# Mutations in a minibinder against a DUF86 protein

The target is a DUF86 domain-containing protein from the Parcubacteria group.

Target sequence: MKSDKVYCEYIISCIDKVGRFTSGMKREDFLASELVQSAVILQLLLIGELSKNLSSEFKKSTDLPWTQISGFRNRAIHNYYELELEFVWFAVQNDLFPIKEAVSK

Starting binder: GSSSGGSSLSSSQRKEIKKALKKVIKKEYKKMKKDGNGIPGSEKEVVDSGAELVADAAEEKLKDPTPESAVDFFERYQMFIFMMLYRKLQNR

A model of the two together, with the target as the first chain:
Amino acid sequence: MKSDKVYCEYIISCIDKVGRFTSGMKREDFLASELVQSAVILQLLLIGELSKNLSSEFKKSTDLPWTQISGFRNRAIHNYYELELEFVWFAVQNDLFPIKEAVSK
Amino acid sequence: GSSSGGSSLSSSQRKEIKKALKKVIKKEYKKMKKDGNGIPGSEKEVVDSGAELVADAAEEKLKDPTPESAVDFFERYQMFIFMMLYRKLQNR
């Protein structure tokens, strides 16, 4: 319970950083900026790693695919140069909000 | 014919790809449930919607997708695919 709260706060911080890093960017800007891509991918990796520490009770309460969220860290590290950046951009635009809502309860 | 990484699948090719995708998506759904988490929707909804979504993405992104390359695509991008499924099934 208390450990879930701490990891949720860390995940929120990662999501907020992504928001700041991509503020005002269009898709084309993101695809052209290796610096922002690297910063964003690091935060997504951290979200995946942090989520491994969430309890089963917490995960069950949210209906999010935590198994696949946690697995992103390993997939991104082992396949970094093959990672489809348009999917990363799509995740920034669409996936972080429901994760933030779930970890903010 | 475009050479930009897209393709057009026959009905039969798409059916074979979806058959292979349903098997692996079902396996991952069961693993997720065993781990104590899940997304909205029944197994059938997740598997059927997932196979359609991945088949569409594979057709758009892969040149001449096969069941094998579509499965590899799914396994590589599982987080993105399941987050798309979450959003789709959450709002139904």

Every structure and binding outcome here comes from computation, not measurement.

## Step 1: M83L

Q: Is M83L expected to increase the binder's affinity for the target?

A: No; a decrease is expected. In the starting design, M83 of binder helix 3 rests against target L64, P65, I69, D95, P98 and I99. The leucine variant cannot be placed reliably on the target. Leucine is also hydrophobic, but its shorter, branched shape may fit this largely nonpolar patch less well than flexible methionine. The starting design remains the running best.

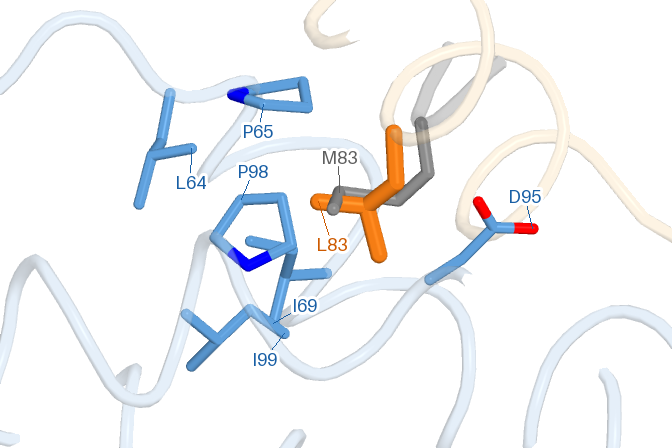
M83L beside target L64, P65, I69, D95, P98 and I99, with the old side chain gray, the new one orange and target residues blue. Only one of the repeated predictions is pictured each time, with dashes for its possible hydrogen bonds; the text follows the consensus of the predictions, so the two can differ.

## Step 2: E75D

Q: Is the E75D variant predicted to strengthen or weaken binding?

A: Neither; predicted binding stays about the same. Binder E75, in helix 3, hydrogen-bonds through its backbone to target R75. Aspartate keeps that bond and adds a salt bridge to the same arginine, while binder K31 gains contact with target T67. These additions bring no clear benefit, so E75 stays.

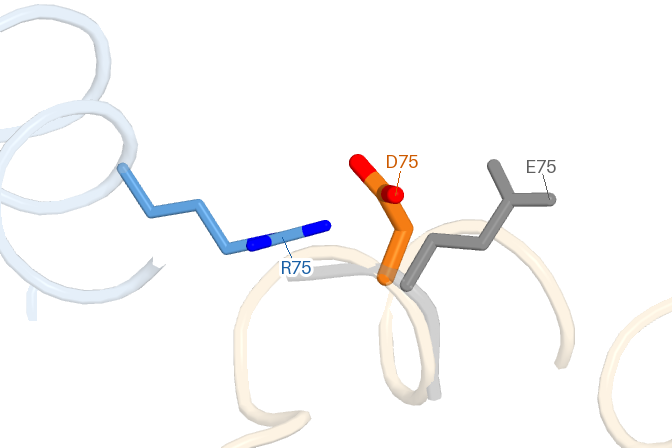
E75D beside target R75.

## Step 3: M32F

Q: Is predicted binding preserved in the M32F variant?

A: No, it is greatly reduced. M32, in binder helix 1, lies against target P65, whereas the phenylalanine variant yields no dependable model of the complex. A rigid ring may be too bulky for a space that a flexible chain can occupy. M32 is retained.

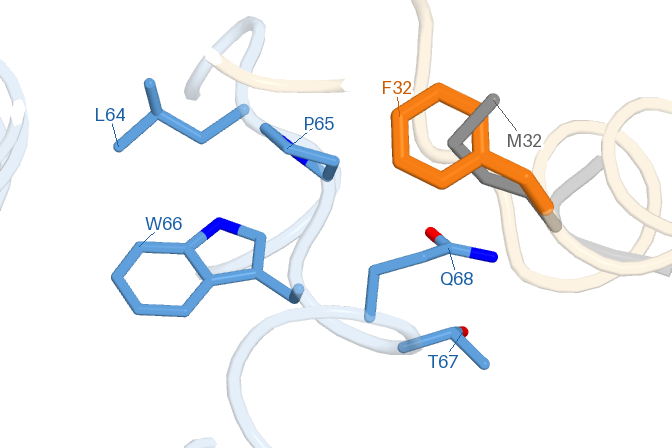
M32F with target L64, P65, W66, T67 and Q68.

## Step 4: M83Y

Q: Is M83Y expected to increase affinity?

A: No; a large decrease is expected. Methionine at this helix 3 position fits against the patch around target L64, P65 and I69, but with tyrosine the binder's placement becomes uncertain. The patch probably has trouble accommodating a large ring with a polar hydroxyl. The running best is unchanged.

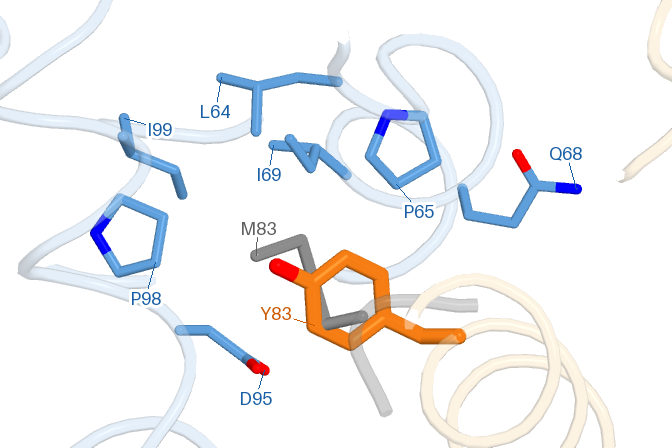
M83Y among target L64, P65, Q68, I69, D95, P98 and I99.

## Step 5: Y77Q

Q: Is the Y77Q variant predicted to strengthen or weaken binding?

A: It is predicted to strengthen it. Y77, in binder helix 3, hydrogen-bonds to the backbone of target E82 and E84 and lies against E84 and F87. Glutamine keeps all of this and also touches target L83. Elsewhere, binder K61 gains a salt bridge to target E84 and binder F80 reaches target L44, while binder I39 leaves target L64 and P65. A slimmer hydrogen-bond donor may let this region settle more snugly. Y77Q is carried forward.

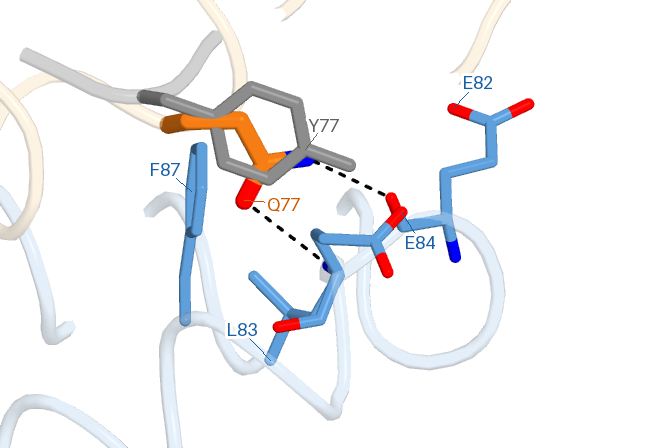
Y77Q with target E82, L83, E84 and F87.

## Step 6: M83Y on the Y77Q background

Q: Is predicted binding preserved when M83Y joins Y77Q?

A: No, it is sharply reduced. Binder M83 now contacts target L64, P65, I69 and D95, and tyrosine again leaves no trustworthy arrangement of the two chains. Changing another part of helix 3 apparently does nothing to ease the ring's fit. The running best keeps Y77Q alone.

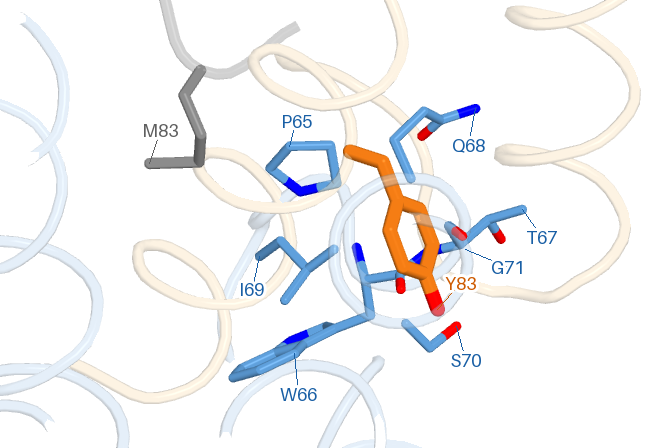
The M83Y variant laid onto the earlier design's pose, with target residues P65 through G71.

## Step 7: R76K

Q: Is R76K expected to increase affinity?

A: Yes, a large increase is expected. At this helix 3 position, arginine and lysine both touch target N79 and E82 and form a salt bridge with E82. Elsewhere, binder M32 gains target T67 and binder I39 regains target P65, while binder F80 loses target L44 and binder Y86 loses target P65. A positive charge suits the neighbouring glutamate, but the contacts do not explain why lysine fares so much better. R76K joins Y77Q in the running best.

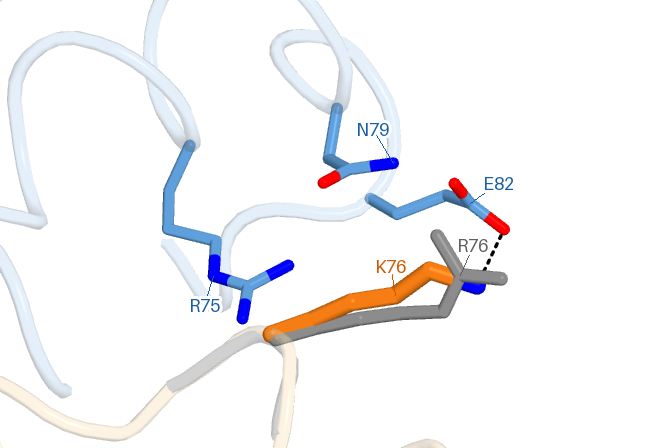
R76K with target R75, N79 and E82.

## Step 8: Y86K

Q: Is the Y86K variant predicted to strengthen or weaken binding?

A: It is predicted to weaken it greatly. Y86, in binder helix 3, lies against target D63, L64 and P98. Lysine loses P98 and forms no salt bridge with D63. Binder P40, Q77 and M83 also lose touch with target D63, L83 and I69, respectively, although binder M32 gains target Q68. The broad ring may support the surrounding packing in a way a thin, charged chain cannot. Y86 stays.

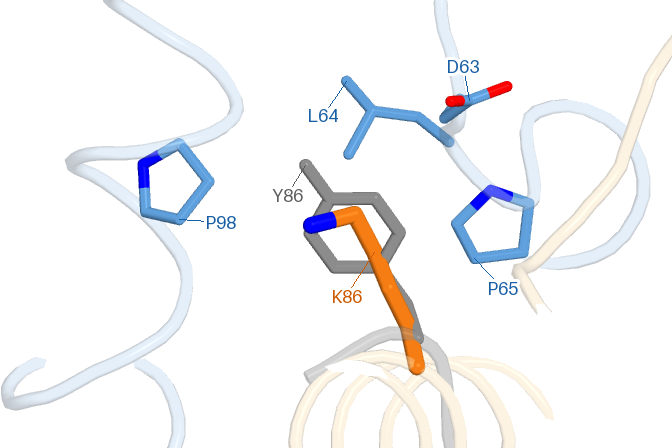
Y86K beside target D63, L64, P65 and P98.

## Step 9: Q78P

Q: Is predicted binding preserved in the Q78P variant?

A: No, it falls steeply. Binder Q78 only grazes target Q68 and R75, yet the proline variant has no reliable position on the target. Proline lacks the backbone NH needed for helical hydrogen bonding, so it probably distorts helix 3, which carries most of the interface. The mutation is dropped.

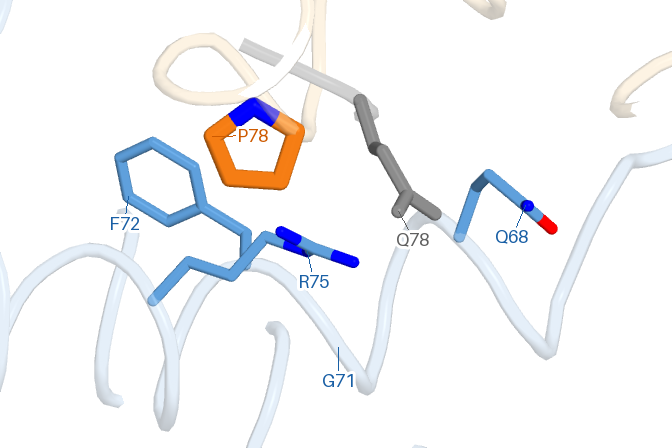
Q78P with target Q68, G71, F72 and R75.

## Step 10: M83H

Q: Is M83H expected to increase affinity?

A: No; a large decrease is expected. In the running best, M83 reaches from helix 3 to target L64, P65, I69, D95 and I99. With histidine, the complex is too uncertain to assign contacts. Taken with leucine and tyrosine, this suggests that the site needs both nonpolar character and a slender, flexible shape. M83 is retained.

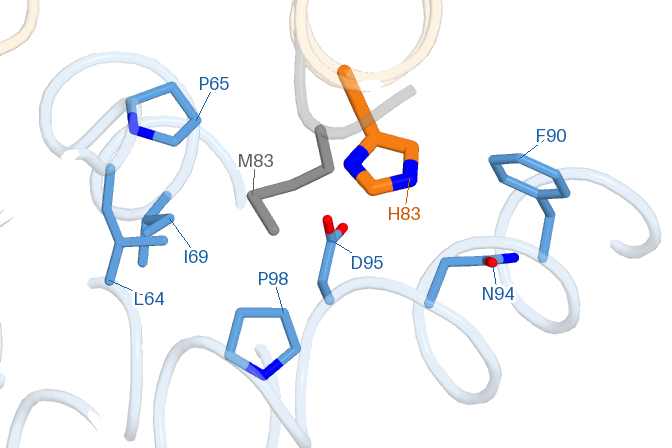
M83H among target L64, P65, I69, F90, N94, D95 and P98.

## Step 11: F73I

Q: Is the F73I variant predicted to strengthen or weaken binding?

A: It is predicted to weaken it severely. F73, in binder helix 3, leans on target F87, and the isoleucine variant finds no convincing placement. Isoleucine is hydrophobic too, but may lack the reach and flat face that suit an aromatic partner. F73 stays.

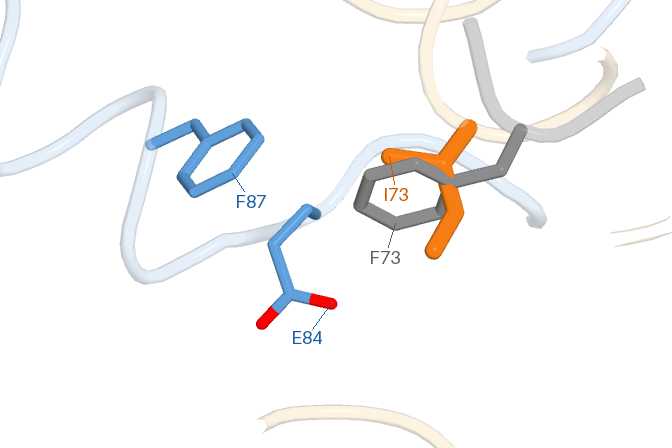
The F73I variant laid onto the earlier design's pose, with target E84 and F87.

## Step 12: K76D

Q: Is predicted binding preserved in the K76D variant?

A: No, it is reduced. Binder K76, in helix 3, pairs with the negative charge of target E82. Aspartate still touches target N79 and E82 and forms a salt bridge with target R75 instead, but it puts a like charge close to E82. That repulsion and the lost bridge probably outweigh the new pairing. The running best keeps K76.

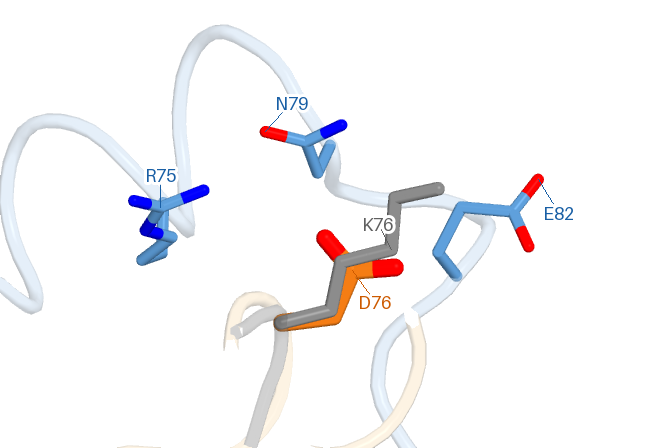
K76D with target R75, N79 and E82.

## Step 13: Q77N

Q: Is Q77N expected to increase affinity?

A: No; a decrease is expected. From binder helix 3, Q77 hydrogen-bonds to the backbone of target E82 and E84 and touches L83, E84 and F87. Asparagine retains only the contact with target F87. It has the same amide on a chain one carbon shorter, so it likely cannot reach the backbone that both glutamine and tyrosine engage. Q77 stays.

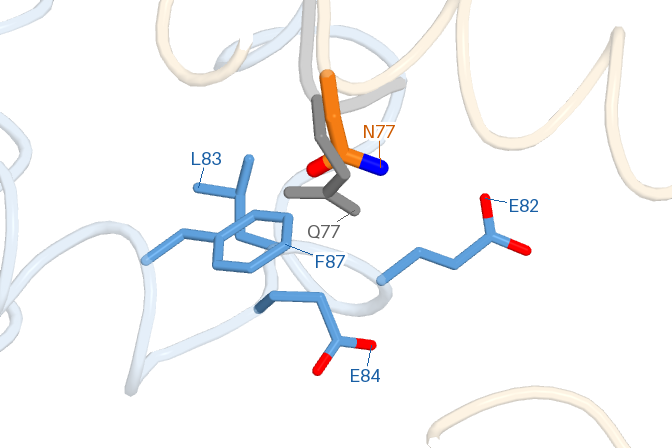
Q77N beside target E82, L83, E84 and F87.

## Step 14: M79V

Q: Is the M79V variant predicted to strengthen or weaken binding?

A: It is predicted to weaken it greatly. M79, in binder helix 3, nestles against target Q68, I69 and F72, and valine loses I69. Binder K31 and M32 also part from target T67, and binder P40 from target D63. Valine probably leaves hydrophobic space unfilled, and its branching next to the backbone is less favorable in a helix. M79 is retained.

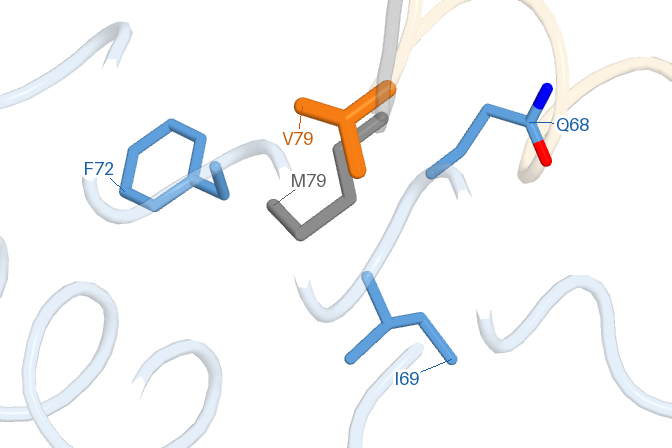
M79V with target Q68, I69 and F72.

## Step 15: K61M

Q: Is predicted binding preserved in the K61M variant?

A: No, it is much reduced. K61, in binder helix 2, lies against target E84 and forms salt bridges with E84 and E86. The methionine variant cannot be positioned with confidence. Methionine offers a long, flexible chain without the charge, which suggests that charge is what matters beside these glutamates. K61 stays.

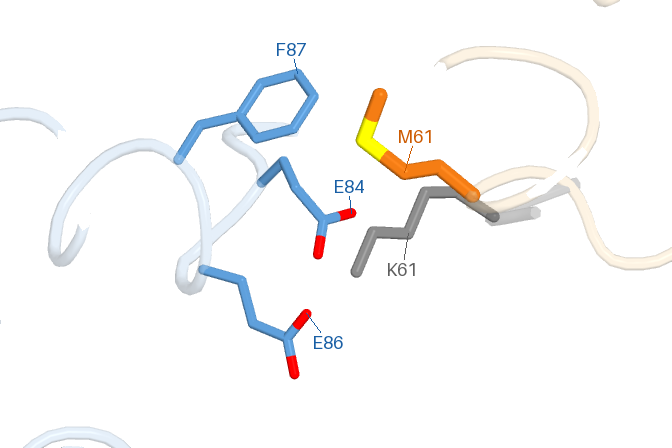
The K61M variant laid onto the earlier design's pose, with target E84, E86 and F87.

## Step 16: G38K

Q: Is G38K expected to increase affinity?

A: Yes, an increase is expected. G38, in the loop after binder helix 1, only brushes target T62 through P65. Lysine rests against target T62 and D63 and forms a salt bridge with D63, a likely source of the gain.

Nearby contacts shift too. Binder M32 reaches target Q68, binder N37 hydrogen-bonds to the backbone of target T67, and binder Y86 trades target P98 for P65. Binder I39 and P40 lose target P65 and D63, respectively. G38K joins Y77Q and R76K in the running best.

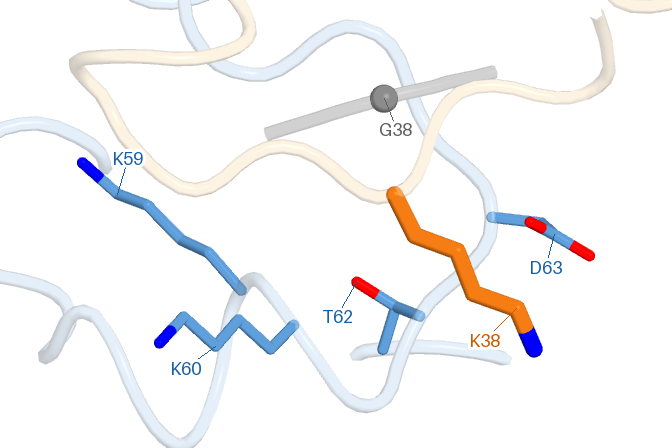
G38K beside target K59, K60, T62 and D63.

## Step 17: K61V

Q: Is the K61V variant predicted to strengthen or weaken binding?

A: It is predicted to weaken it sharply. Lysine bridges from helix 2 to target E84 and E86, whereas valine makes no consistent contact. Binder K31 and K38 also lose target T67 and T62, respectively, and binder N37 loses its bond to the backbone of target T67. As with methionine, the missing positive charge is the likely cause. K61 is retained.

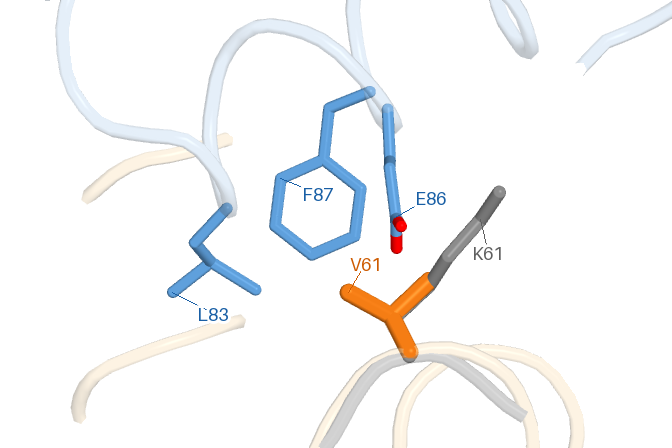
K61V with the old binder laid onto the new pose, beside target L83, E86 and F87.

## Step 18: M32V

Q: Is predicted binding preserved in the M32V variant?

A: No, it is greatly reduced. M32, in binder helix 1, now lies against target P65, T67 and Q68, while valine only skims the last two. Hydrogen bonds also disappear from binder E28 to target Q68 and from binder N37 to the backbone of target W66 and T67. Since both small valine and bulky phenylalanine fare poorly, the site seems to need reach combined with flexibility. M32 stays.

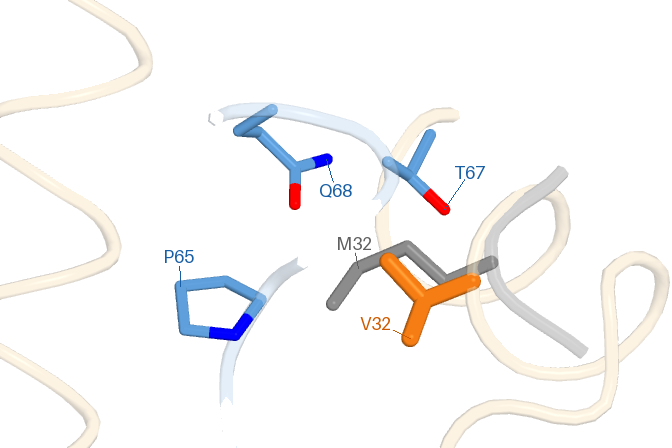
M32V with target P65, T67 and Q68.

## The resulting design

The best design overall carries G38K, R76K and Y77Q and is predicted to bind far better than the start.

Its sequence: GSSSGGSSLSSSQRKEIKKALKKVIKKEYKKMKKDGNKIPGSEKEVVDSGAELVADAAEEKLKDPTPESAVDFFEKQQMFIFMMLYRKLQNR

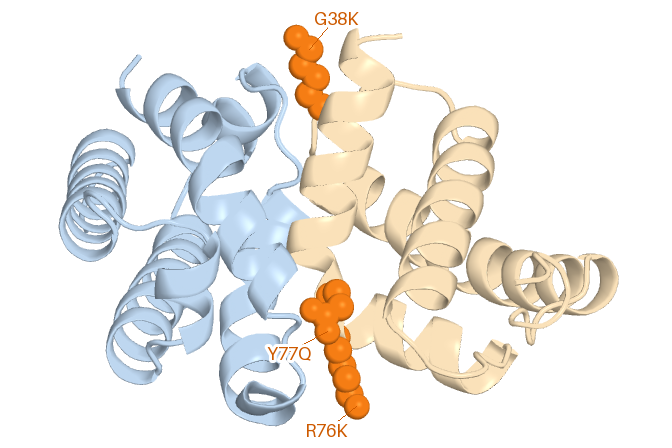
The whole final complex, with the target pale blue, the binder pale orange and the side chains that differ from the start as orange spheres.

## What this target wants from a binder

The predictions favor a hydrophobic face on binder helix 3, with M79 and M83 around target I69, supported by M32 from helix 1. Long, flexible methionine outperforms every replacement tried at these positions. Aromatic rings are favored at binder F73, against target F87, and binder Y86, against target D63 and L64. Binder F80, M84 and R87 also line the modelled interface, but are untested.

Around this face, the predictions favor lysine at binder positions 38, 61 and 76, opposite target D63, the E84 and E86 pair, and E82, respectively. At binder position 77 they favor glutamine, a slim donor long enough to reach the target backbone.

They argue against branched or ring-bearing substitutes for the interface methionines, proline at binder position 78, loss of the aromatic contacts, and removing or reversing positive charges that face the target's acidic residues.